This site on ribosome-binding factor A asks a binder to cover exposed hydrophobic side chains while also satisfying the polar backbone of the loop that runs between them. Helices carrying lysines flank the patch, so shape, hydrogen bonding and charge all have to be reconciled in a small area.

Target sequence: MSRLERVAQQLKREISKILLSEVQDPRIGFLTVTNVKVSPDLRVAKVYYTILGDEKLRESTQEGLESATRYIRRLVAHRMKIKFIPEIRFYFDSELTRRLKVDKILDELRDETMEFDKEEDSSEQ

Starting nanobody: QVQLQESGGGLVQPGGSLRLSCAASGSTSGINAMGWYRQAPGKQRELVAAIKGRTSTYYADSVKGRFTISRDNAKNTVYLQMNSLKPEDTAVYYCTARDAERFRNYWGQGTQVTVSS

Predicted structure:
């Protein structure tokens, strides 16, 4: 696994935990991080997410994520213990939502909404 | 394993009230958020109300001021008090819970709410 891939996977795990456990907005408690892409120079992390709901919910969730970005970045820095944390940018994953039928997306959200290695999940509080 | 059991749905006249309950059972220690989605025929499922912890709440604009979500953490139960019901509130209401330790959502089977005109 490349350095970029390792950083992206670790960021995906840590950002998902922070969004679920540290951010007060209950809408964020139901979103799913679908992918993290890190720029080659490690300066920017694009965080893709989905949430079940209408356009109003998606827009308000995006606004909440943007207003919380500095707080989230600070928590990532603390939890990953790295000197240089990429800038974090959130994007609604419209391509994934559009490609998947509503029924399939709903089933994935019901059964397993996080794309973490299950053994990795047991190592975090 | 978490199971969610909804109750309190039914038929009610416009302007009436209903109180939905959802009890979580099983391995519930990691549940940190609970909420209600609804789906009317031919429409997308929408988040109606959610609660995280004891007091952090969200309401869809269409229900603000009429619906109140609350949670009894000792019983792992979430409630939705629905007042001033309108025909537009007719839907199947689904309870959901998020387990932050396992990164999983759980869903109830749904309970029908019908507001007759």
């Amino acid at each position: 696994m490349s350095r970029l891939e390792r950083v992206a996977q670790q960021l995906k795990r840590e950002i998902s935990k922070i969004l679920l456990s540290e951010v007060q907005d209950p809408r964020i408690g139901f979103l799913t991080v679908t992918n993290v892409k890190v720029s080659p120079d490690l300066r920017v992390a694009k965080v893709y997410y989905t949430i079940l709901g209408d356009e109003k919910l998606r827009e308000s969730t995006q606004e909440g994520l943007e207003s919380a970005t500095r707080y989230i970045r600070r928590l990532v820095a603390h939890r990953m213990k790295i000197k240089f944390i990429p800038e974090i940018r959130f994007y609604f994953d419209s391509e994934l939502t559009r490609r998947l039928k509503v029924d399939k997306i709903l089933d994935e959200l019901r059964d397993e909404t996080m794309e973490f290695d299950k053994e990795e999940d047991s190592s975090e509080q | 394993q978490v199971q969610l059991q909804e109750s309190g749905g039914g038929l009610v006249q416009p302007g009436g009230s209903l109180r939905l309950s959802c009890a979580a059972s099983g391995s519930t220690s990691g549940i940190n958020a609970m909420g209600w989605y609804r789906q009317a025929p031919g429409k997308q499922r929408e988040l109606v109300a959610a609660i995280k912890g004891r007091t952090s709440t969200y309401y869809a604009d269409s229900v603000k001021g009429r619906f109140t979500i609350s949670r009894d953490n000792a019983k792992n139960t979430v409630y939705l008090q629905m007042n001033s019901l309108k025909p537009e509130d007719t839907a199947v209401y689904y309870c959901t819970a998020r387990d932050a330790e396992r990164f999983r959502n759980y869903w109830g089977q749904g309970t029908q709410v019908t507001v007759s005109s």

All structures and verdicts on binding here come from computed predictions, not measurements. Residues are numbered sequentially along each chain, with no antibody numbering scheme.

At the start, the binder's Ala33, Ala50, Thr96 and Arg98 surround target Phe30, while its Arg98, Ala100 and Phe103 cover target Leu20. In CDR2, Lys52 hydrogen-bonds to the target backbone. Each variant is compared with the incumbent, the best design up to that point.

S29F/A100Y/F103D comes out ahead in the prediction and becomes the incumbent. In CDR3, Tyr100 keeps the alanine's contact with target Leu20 and reaches Ser21 too. Position 103 leaves target Ser16, Lys17 and Leu20, and as aspartate only grazes Thr32. CDR1 position 29 makes no lasting contact either way. The pose also shifts, and no single edit can take the credit.

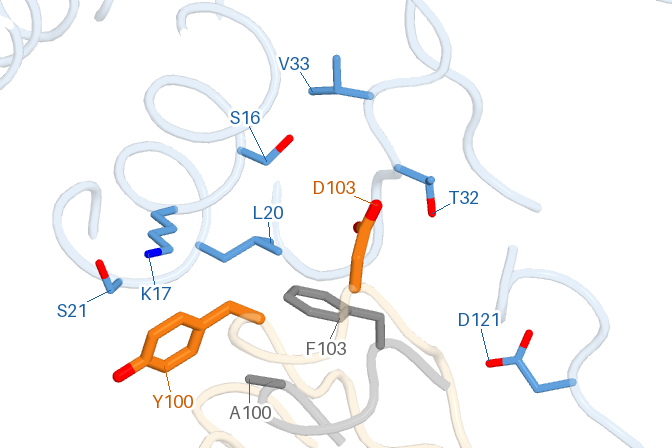
F103D and A100Y near target Ser16, Lys17, Leu20, Ser21 and Thr32, with old side chains in gray, new ones in orange and target residues in blue. The close-ups each come from a single predicted structure, whose polar contacts are dashed; a bond that most other predictions lack is treated as absent in the text.

R98H ranks far worse, and the prediction cannot place the binder reliably. The incumbent's CDR3 arginine lies against target Leu20 and Phe30 and hydrogen-bonds to Thr32 and the Leu31 backbone. Histidine is shorter and probably cannot reach those polar partners, which this design seems to need.

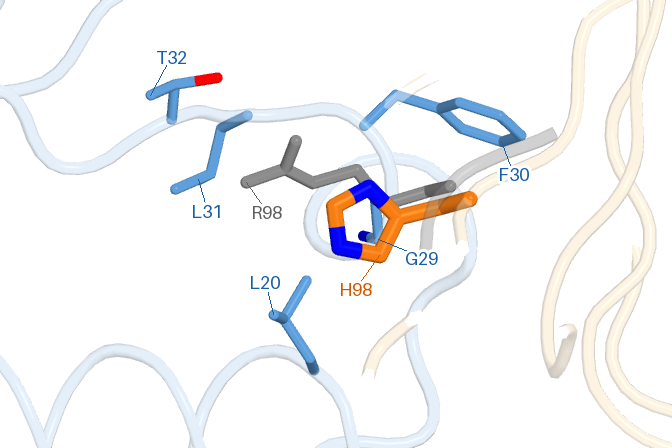
R98H beside target Leu20, Phe30, Leu31 and Thr32.

R98K leaves computed binding about level, so arginine stays. Lysine preserves the contacts with target Leu20 and Phe30, adds Gly29, and still bonds to Leu31 and Thr32. A long, flexible chain ending in a charged donor appears to do the same job.

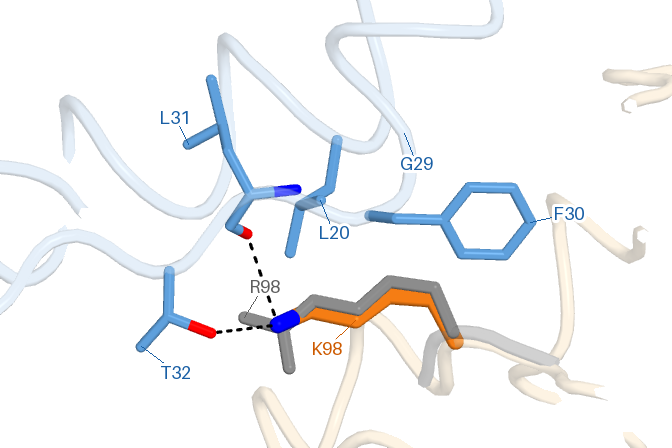
R98K among target Leu20, Gly29, Phe30, Leu31 and Thr32.

D103G is predicted to bind more weakly and is dropped. The aspartate only brushes target Thr32, and glycine has no persistent partner. So small a contact hardly explains the loss; glycine may make CDR3 too flexible.

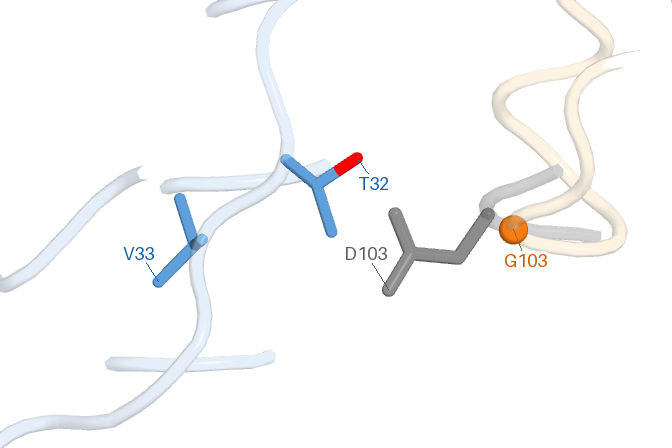
D103G near target Thr32 and Val33.

With R98W, computed binding falls sharply and no dependable pose remains. Tryptophan might seem suited to target Leu20 and Phe30, but its broad, rigid ring probably fits poorly and cannot reproduce arginine's bonds to Leu31 and Thr32.

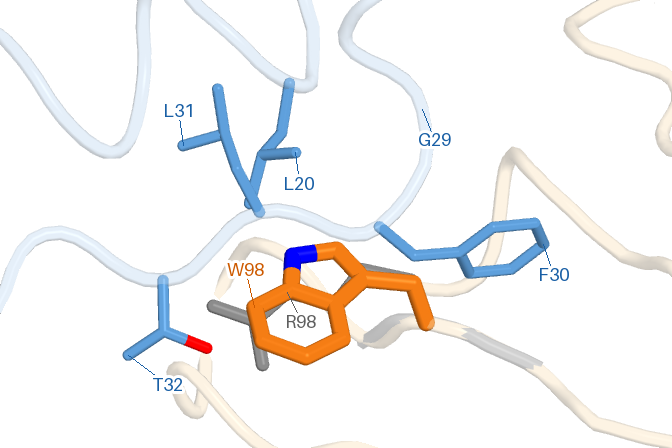
R98W laid onto the incumbent's pose, with target Leu20, Phe30, Leu31 and Thr32.

A33V/R54E/Y100A ranks about even and is not kept. In CDR1, Val33 adds target Pro26 to the alanine's contacts with Gly29 and Phe30. Ala100 retains target Leu20 but gives up Ser21, and CDR2 position 54 stays clear of the target with either charge. A gain and a loss may cancel, or none of the edits may matter much.

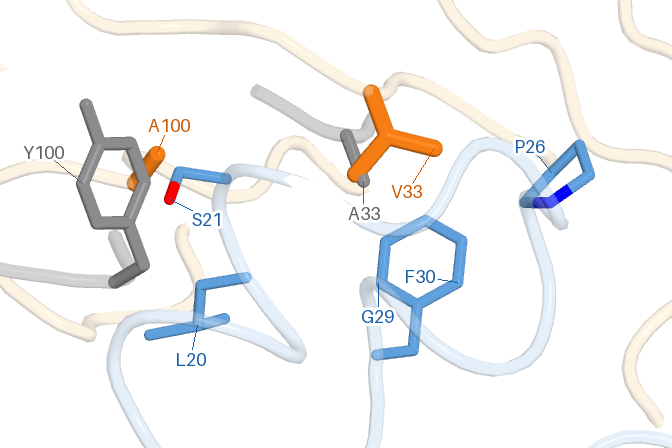
A33V and Y100A with target Leu20, Ser21, Pro26, Gly29 and Phe30.

G35I/S56E/R104G comes out far behind in the prediction, with no trustworthy placement. In the incumbent, Gly35 skims target Phe30, CDR2's Ser56 skims target Gln24 and Pro26, and CDR3's Arg104 has no regular partner. Isoleucine could crowd the phenylalanine, but the added acid and the new glycine are also suspects.

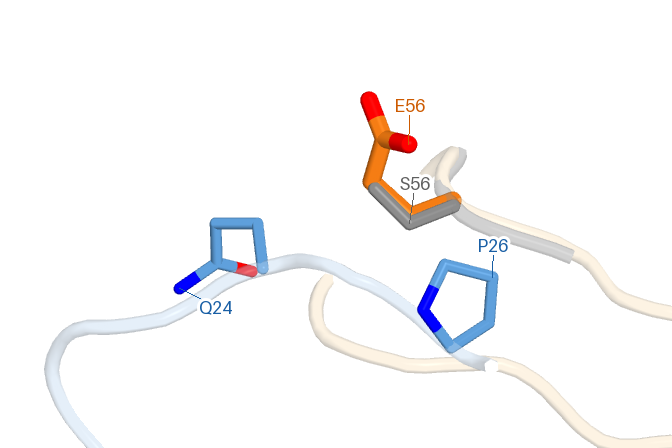
S56E laid onto the incumbent's pose, beside target Gln24 and Pro26.

K52G ranks far worse, leaving the binding mode uncertain. The binder's lysine donates hydrogen bonds to the backbone of target Leu19 and Val23 and rests against Leu20 and Gln24. Backbone carbonyls at the end of a helix are good partners for an ammonium group, and glycine offers them no replacement. This single edit suggests that Lys52 is an anchor.

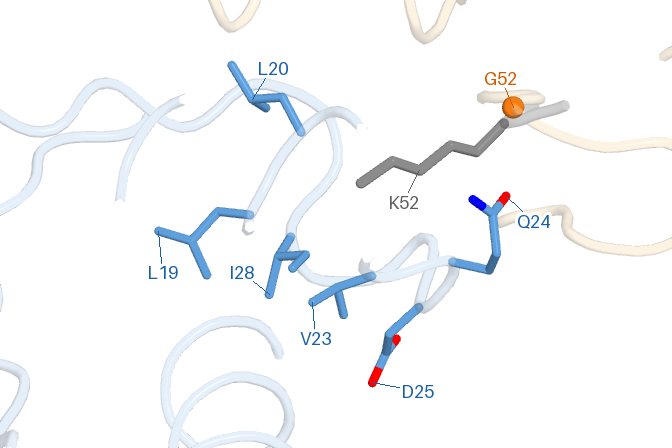
K52G laid onto the incumbent's pose, with target Leu19, Leu20, Val23, Gln24 and Ile28.

A50H/R98H is predicted to bind much more weakly and is set aside. In CDR2, His50 touches target Gly29 as well as Phe30. His98 stays against target Leu20 and Phe30 but lacks arginine's hydrogen bonds to Leu31 and Thr32. Elsewhere, Lys52 gains a bond to the target Ile28 backbone and leaves Gln24, Tyr58 leaves target Leu57, and binder Glu46 no longer sits close to the like-charged target Asp54. The gains seem too small to offset the losses.

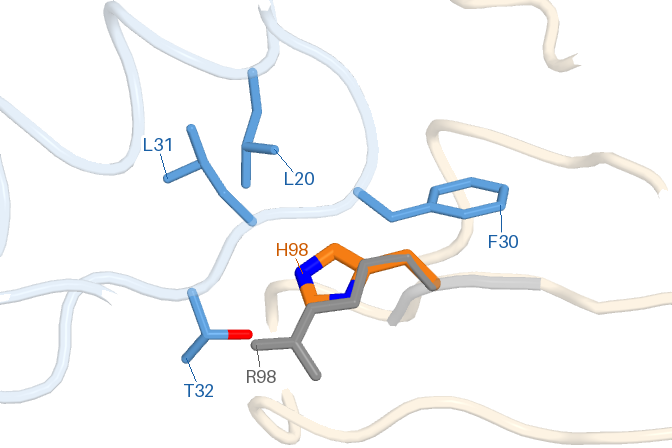
R98H with the old binder laid onto the new pose, near target Leu20, Phe30, Leu31 and Thr32.

A50R sends computed binding far down, and the complex has no reliable pose. Ala50 sits directly against target Phe30. Arginine probably brings too much length there, along with a positive charge close to the binder's own Lys52.

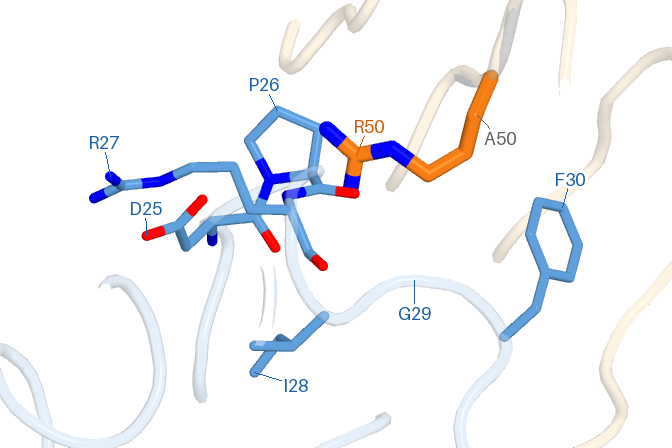
A50R laid onto the incumbent's pose, facing the target loop from Asp25 to Phe30.

G53I/Y58Q/R98V also ranks far worse and cannot be placed with confidence. In CDR2, Gly53 has no lasting target contact, while Tyr58 lies against target Pro26 and Leu57. Glutamine removes that aromatic surface, and valine at 98 cannot supply the bonds to target Leu31 and Thr32. Either loss could hurt, as could the added bulk at 53.

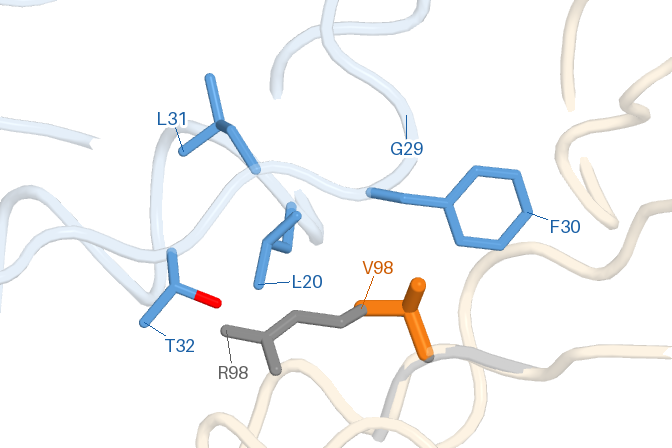
R98V laid onto the incumbent's pose, with target Leu20, Phe30, Leu31 and Thr32.

A33L/A50H is predicted to bind much more tightly and takes over as the incumbent. Leu33 meets the same target residues as alanine, Gly29 and Phe30, with more hydrophobic surface. His50 keeps Phe30 and hydrogen-bonds to the target Pro26 backbone. Framework Tyr37 now reaches Phe30 too, and Lys52 trades its contact with target Gln24 for a bond to the Ile28 backbone. The pair plausibly encloses the phenylalanine more fully while satisfying the loop beside it.

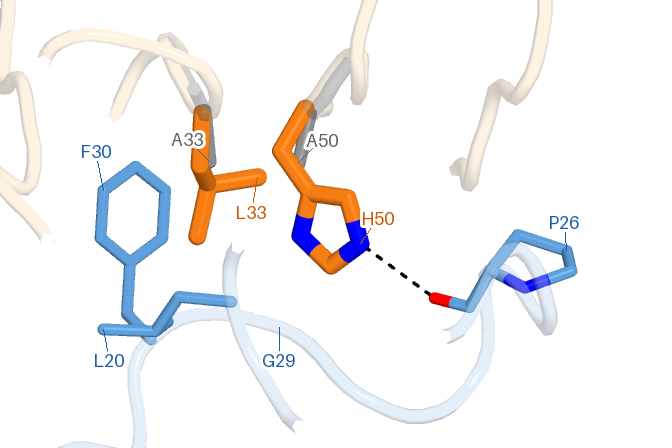
A33L and A50H with the old binder laid onto the new pose, near target Leu20, Pro26, Gly29 and Phe30.

M34S/K52M/R102Y falls far behind in the prediction, without a dependable pose. Methionine has roughly lysine's length but cannot donate its hydrogen bonds to the backbone of target Leu19, Val23 and Ile28. That loss would fit the K52G result, although other causes remain open. Met34 only grazes target Phe30 but may support the nanobody's core, and CDR3's Arg102 has no steady partner.

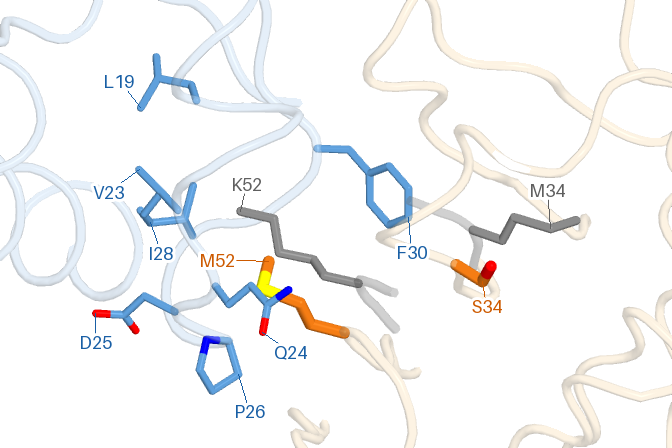
K52M and M34S with target Leu19, Val23, Ile28 and Phe30.

R98H, now made alongside Leu33 and His50, ranks better and is carried forward. Histidine keeps target Leu20 and Phe30 while giving up arginine's contact with Thr32 and its hydrogen bonds to that residue and Leu31. The contacts alone do not explain the gain; perhaps those bonds become dispensable once Phe30 is better enclosed. This design differs from the A50H/R98H variant only by Leu33, so the leucine is decisive in this combination.

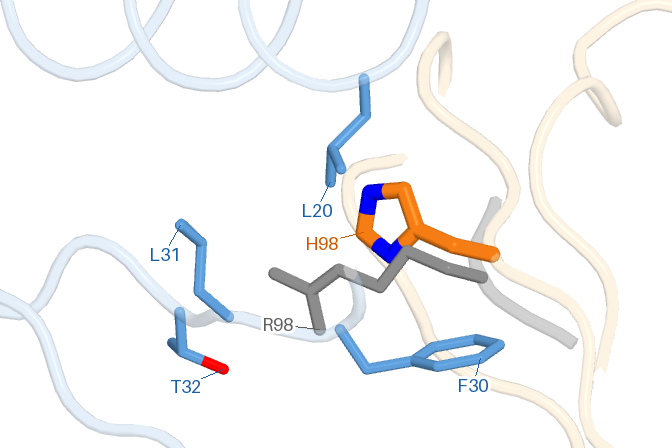
R98H against target Leu20 and Phe30, with Leu31 and Thr32 nearby.

N32D/G35T/Y58P is predicted to bind far more weakly, and its placement is unreliable. In CDR1, Asn32 hydrogen-bonds to the target Leu20 backbone, and aspartate lacks the amide donor. Threonine adds bulk where Gly35 skims target Phe30. Proline removes Tyr58's broad contact with target Pro26, Arg27, Leu57 and Ser60 and may distort the strand. The three effects cannot be separated.

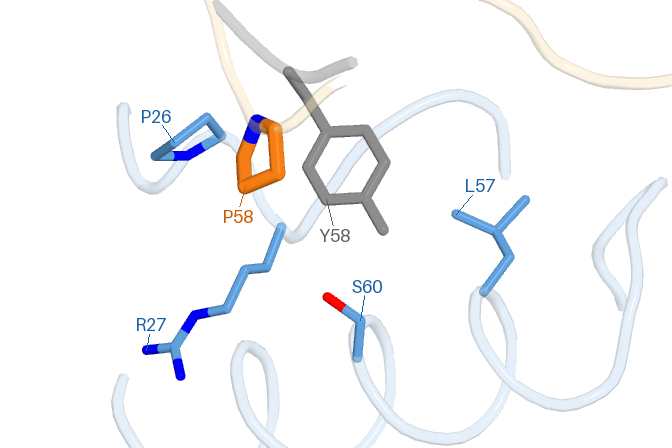
Y58P laid onto the incumbent's pose, with target Pro26, Arg27, Leu57 and Ser60.

With N105E, computed binding goes down, and the incumbent stands. This CDR3 position lightly touches target Phe30 as asparagine, and also Leu31 as glutamate, while His50 picks up target Gly29. The extra contact brings no benefit, possibly because it puts an unpaired charge beside a hydrophobic patch.

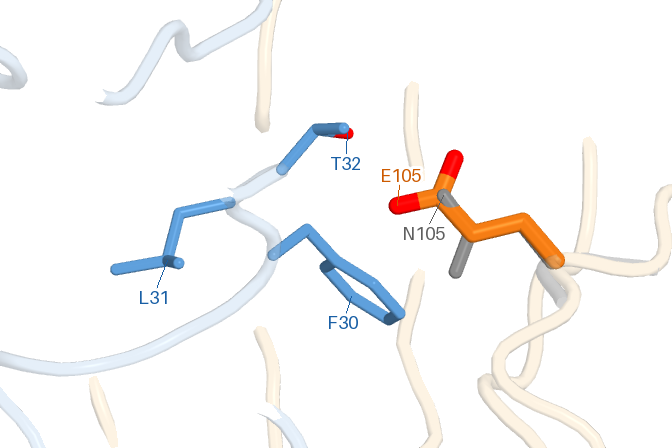
N105E near target Phe30, Leu31 and Thr32.

H50L/E101Q comes out far behind in the prediction and yields no convincing pose. Leucine could still cover target Phe30 but cannot make histidine's bond to the Pro26 backbone. In CDR3, glutamine removes the charge behind Glu101's salt bridge with target Lys17. Either loss, or both, may be responsible.

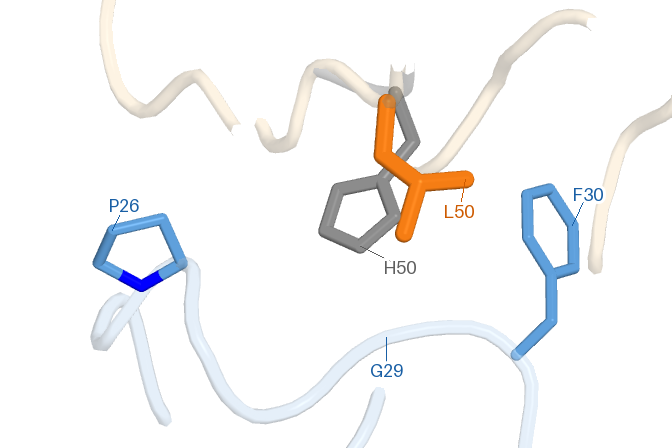
H50L laid onto the incumbent's pose, with target Pro26, Gly29 and Phe30.

L33F ranks far worse, and the binder can no longer be positioned reliably. Leu33 fits against target Gly29 and Phe30. Alanine, valine and leucine are all accommodated here, so the larger, rigid ring probably exceeds the available space.

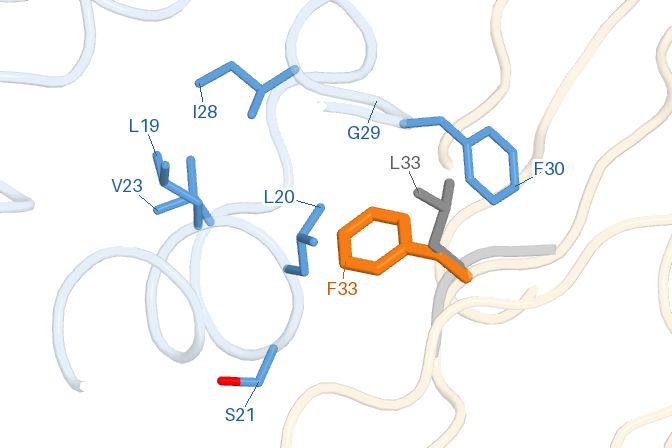
L33F laid onto the incumbent's pose, with target Leu19, Leu20, Ile28, Gly29 and Phe30.

The best design overall carries S29F/A33L/A50H/R98H/A100Y/F103D. It ranks far above the starting nanobody, and its interface is predicted with confidence.

Final design: QVQLQESGGGLVQPGGSLRLSCAASGSTFGINLMGWYRQAPGKQRELVAHIKGRTSTYYADSVKGRFTISRDNAKNTVYLQMNSLKPEDTAVYYCTAHDYERDRNYWGQGTQVTVSS

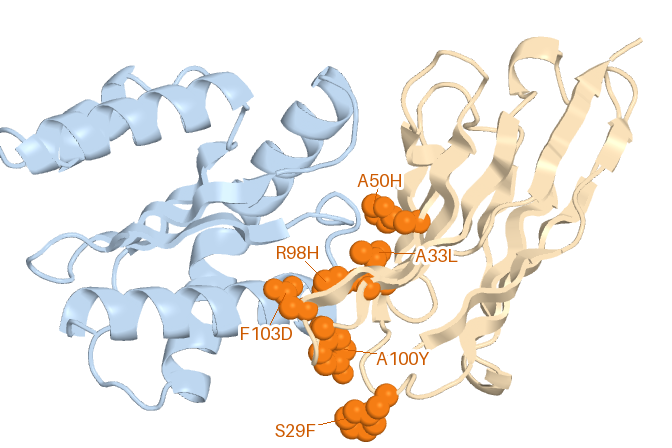
The whole final complex, with the target in pale blue, the binder in pale orange and the side chains that differ from the start as orange spheres.

For this target, the predictions favor a close-fitting pocket around its Phe30, formed by the binder's Leu33, Tyr37, His50, Thr96 and His98. Position 33 does best with a medium-sized aliphatic side chain, and position 50 with a compact ring that can also hydrogen-bond to the target loop. Position 98 depends on its neighbours: arginine or lysine suits the pocket with alanines at 33 and 50, while histidine is favored with Leu33 and His50 in place.

The predictions also favor Lys52 as a charged donor to the backbone of target Leu19, Val23 and Ile28. Less well isolated, but worth keeping, are Asn32's bond to the target Leu20 backbone, aromatic Tyr58 across target Pro26 and Leu57, and the salt bridges from Glu101 to target Lys17 and from Asp61 to target Lys56. Framework Tyr37 and Trp107 cover target Leu52.

They disfavor stripping the side chain from 52, phenylalanine at 33, arginine at 50, tryptophan at 98 in the earlier pocket, glycine at 103 and glutamate at 105. Larger residues at 35 are suspect too, though they appear only alongside other edits.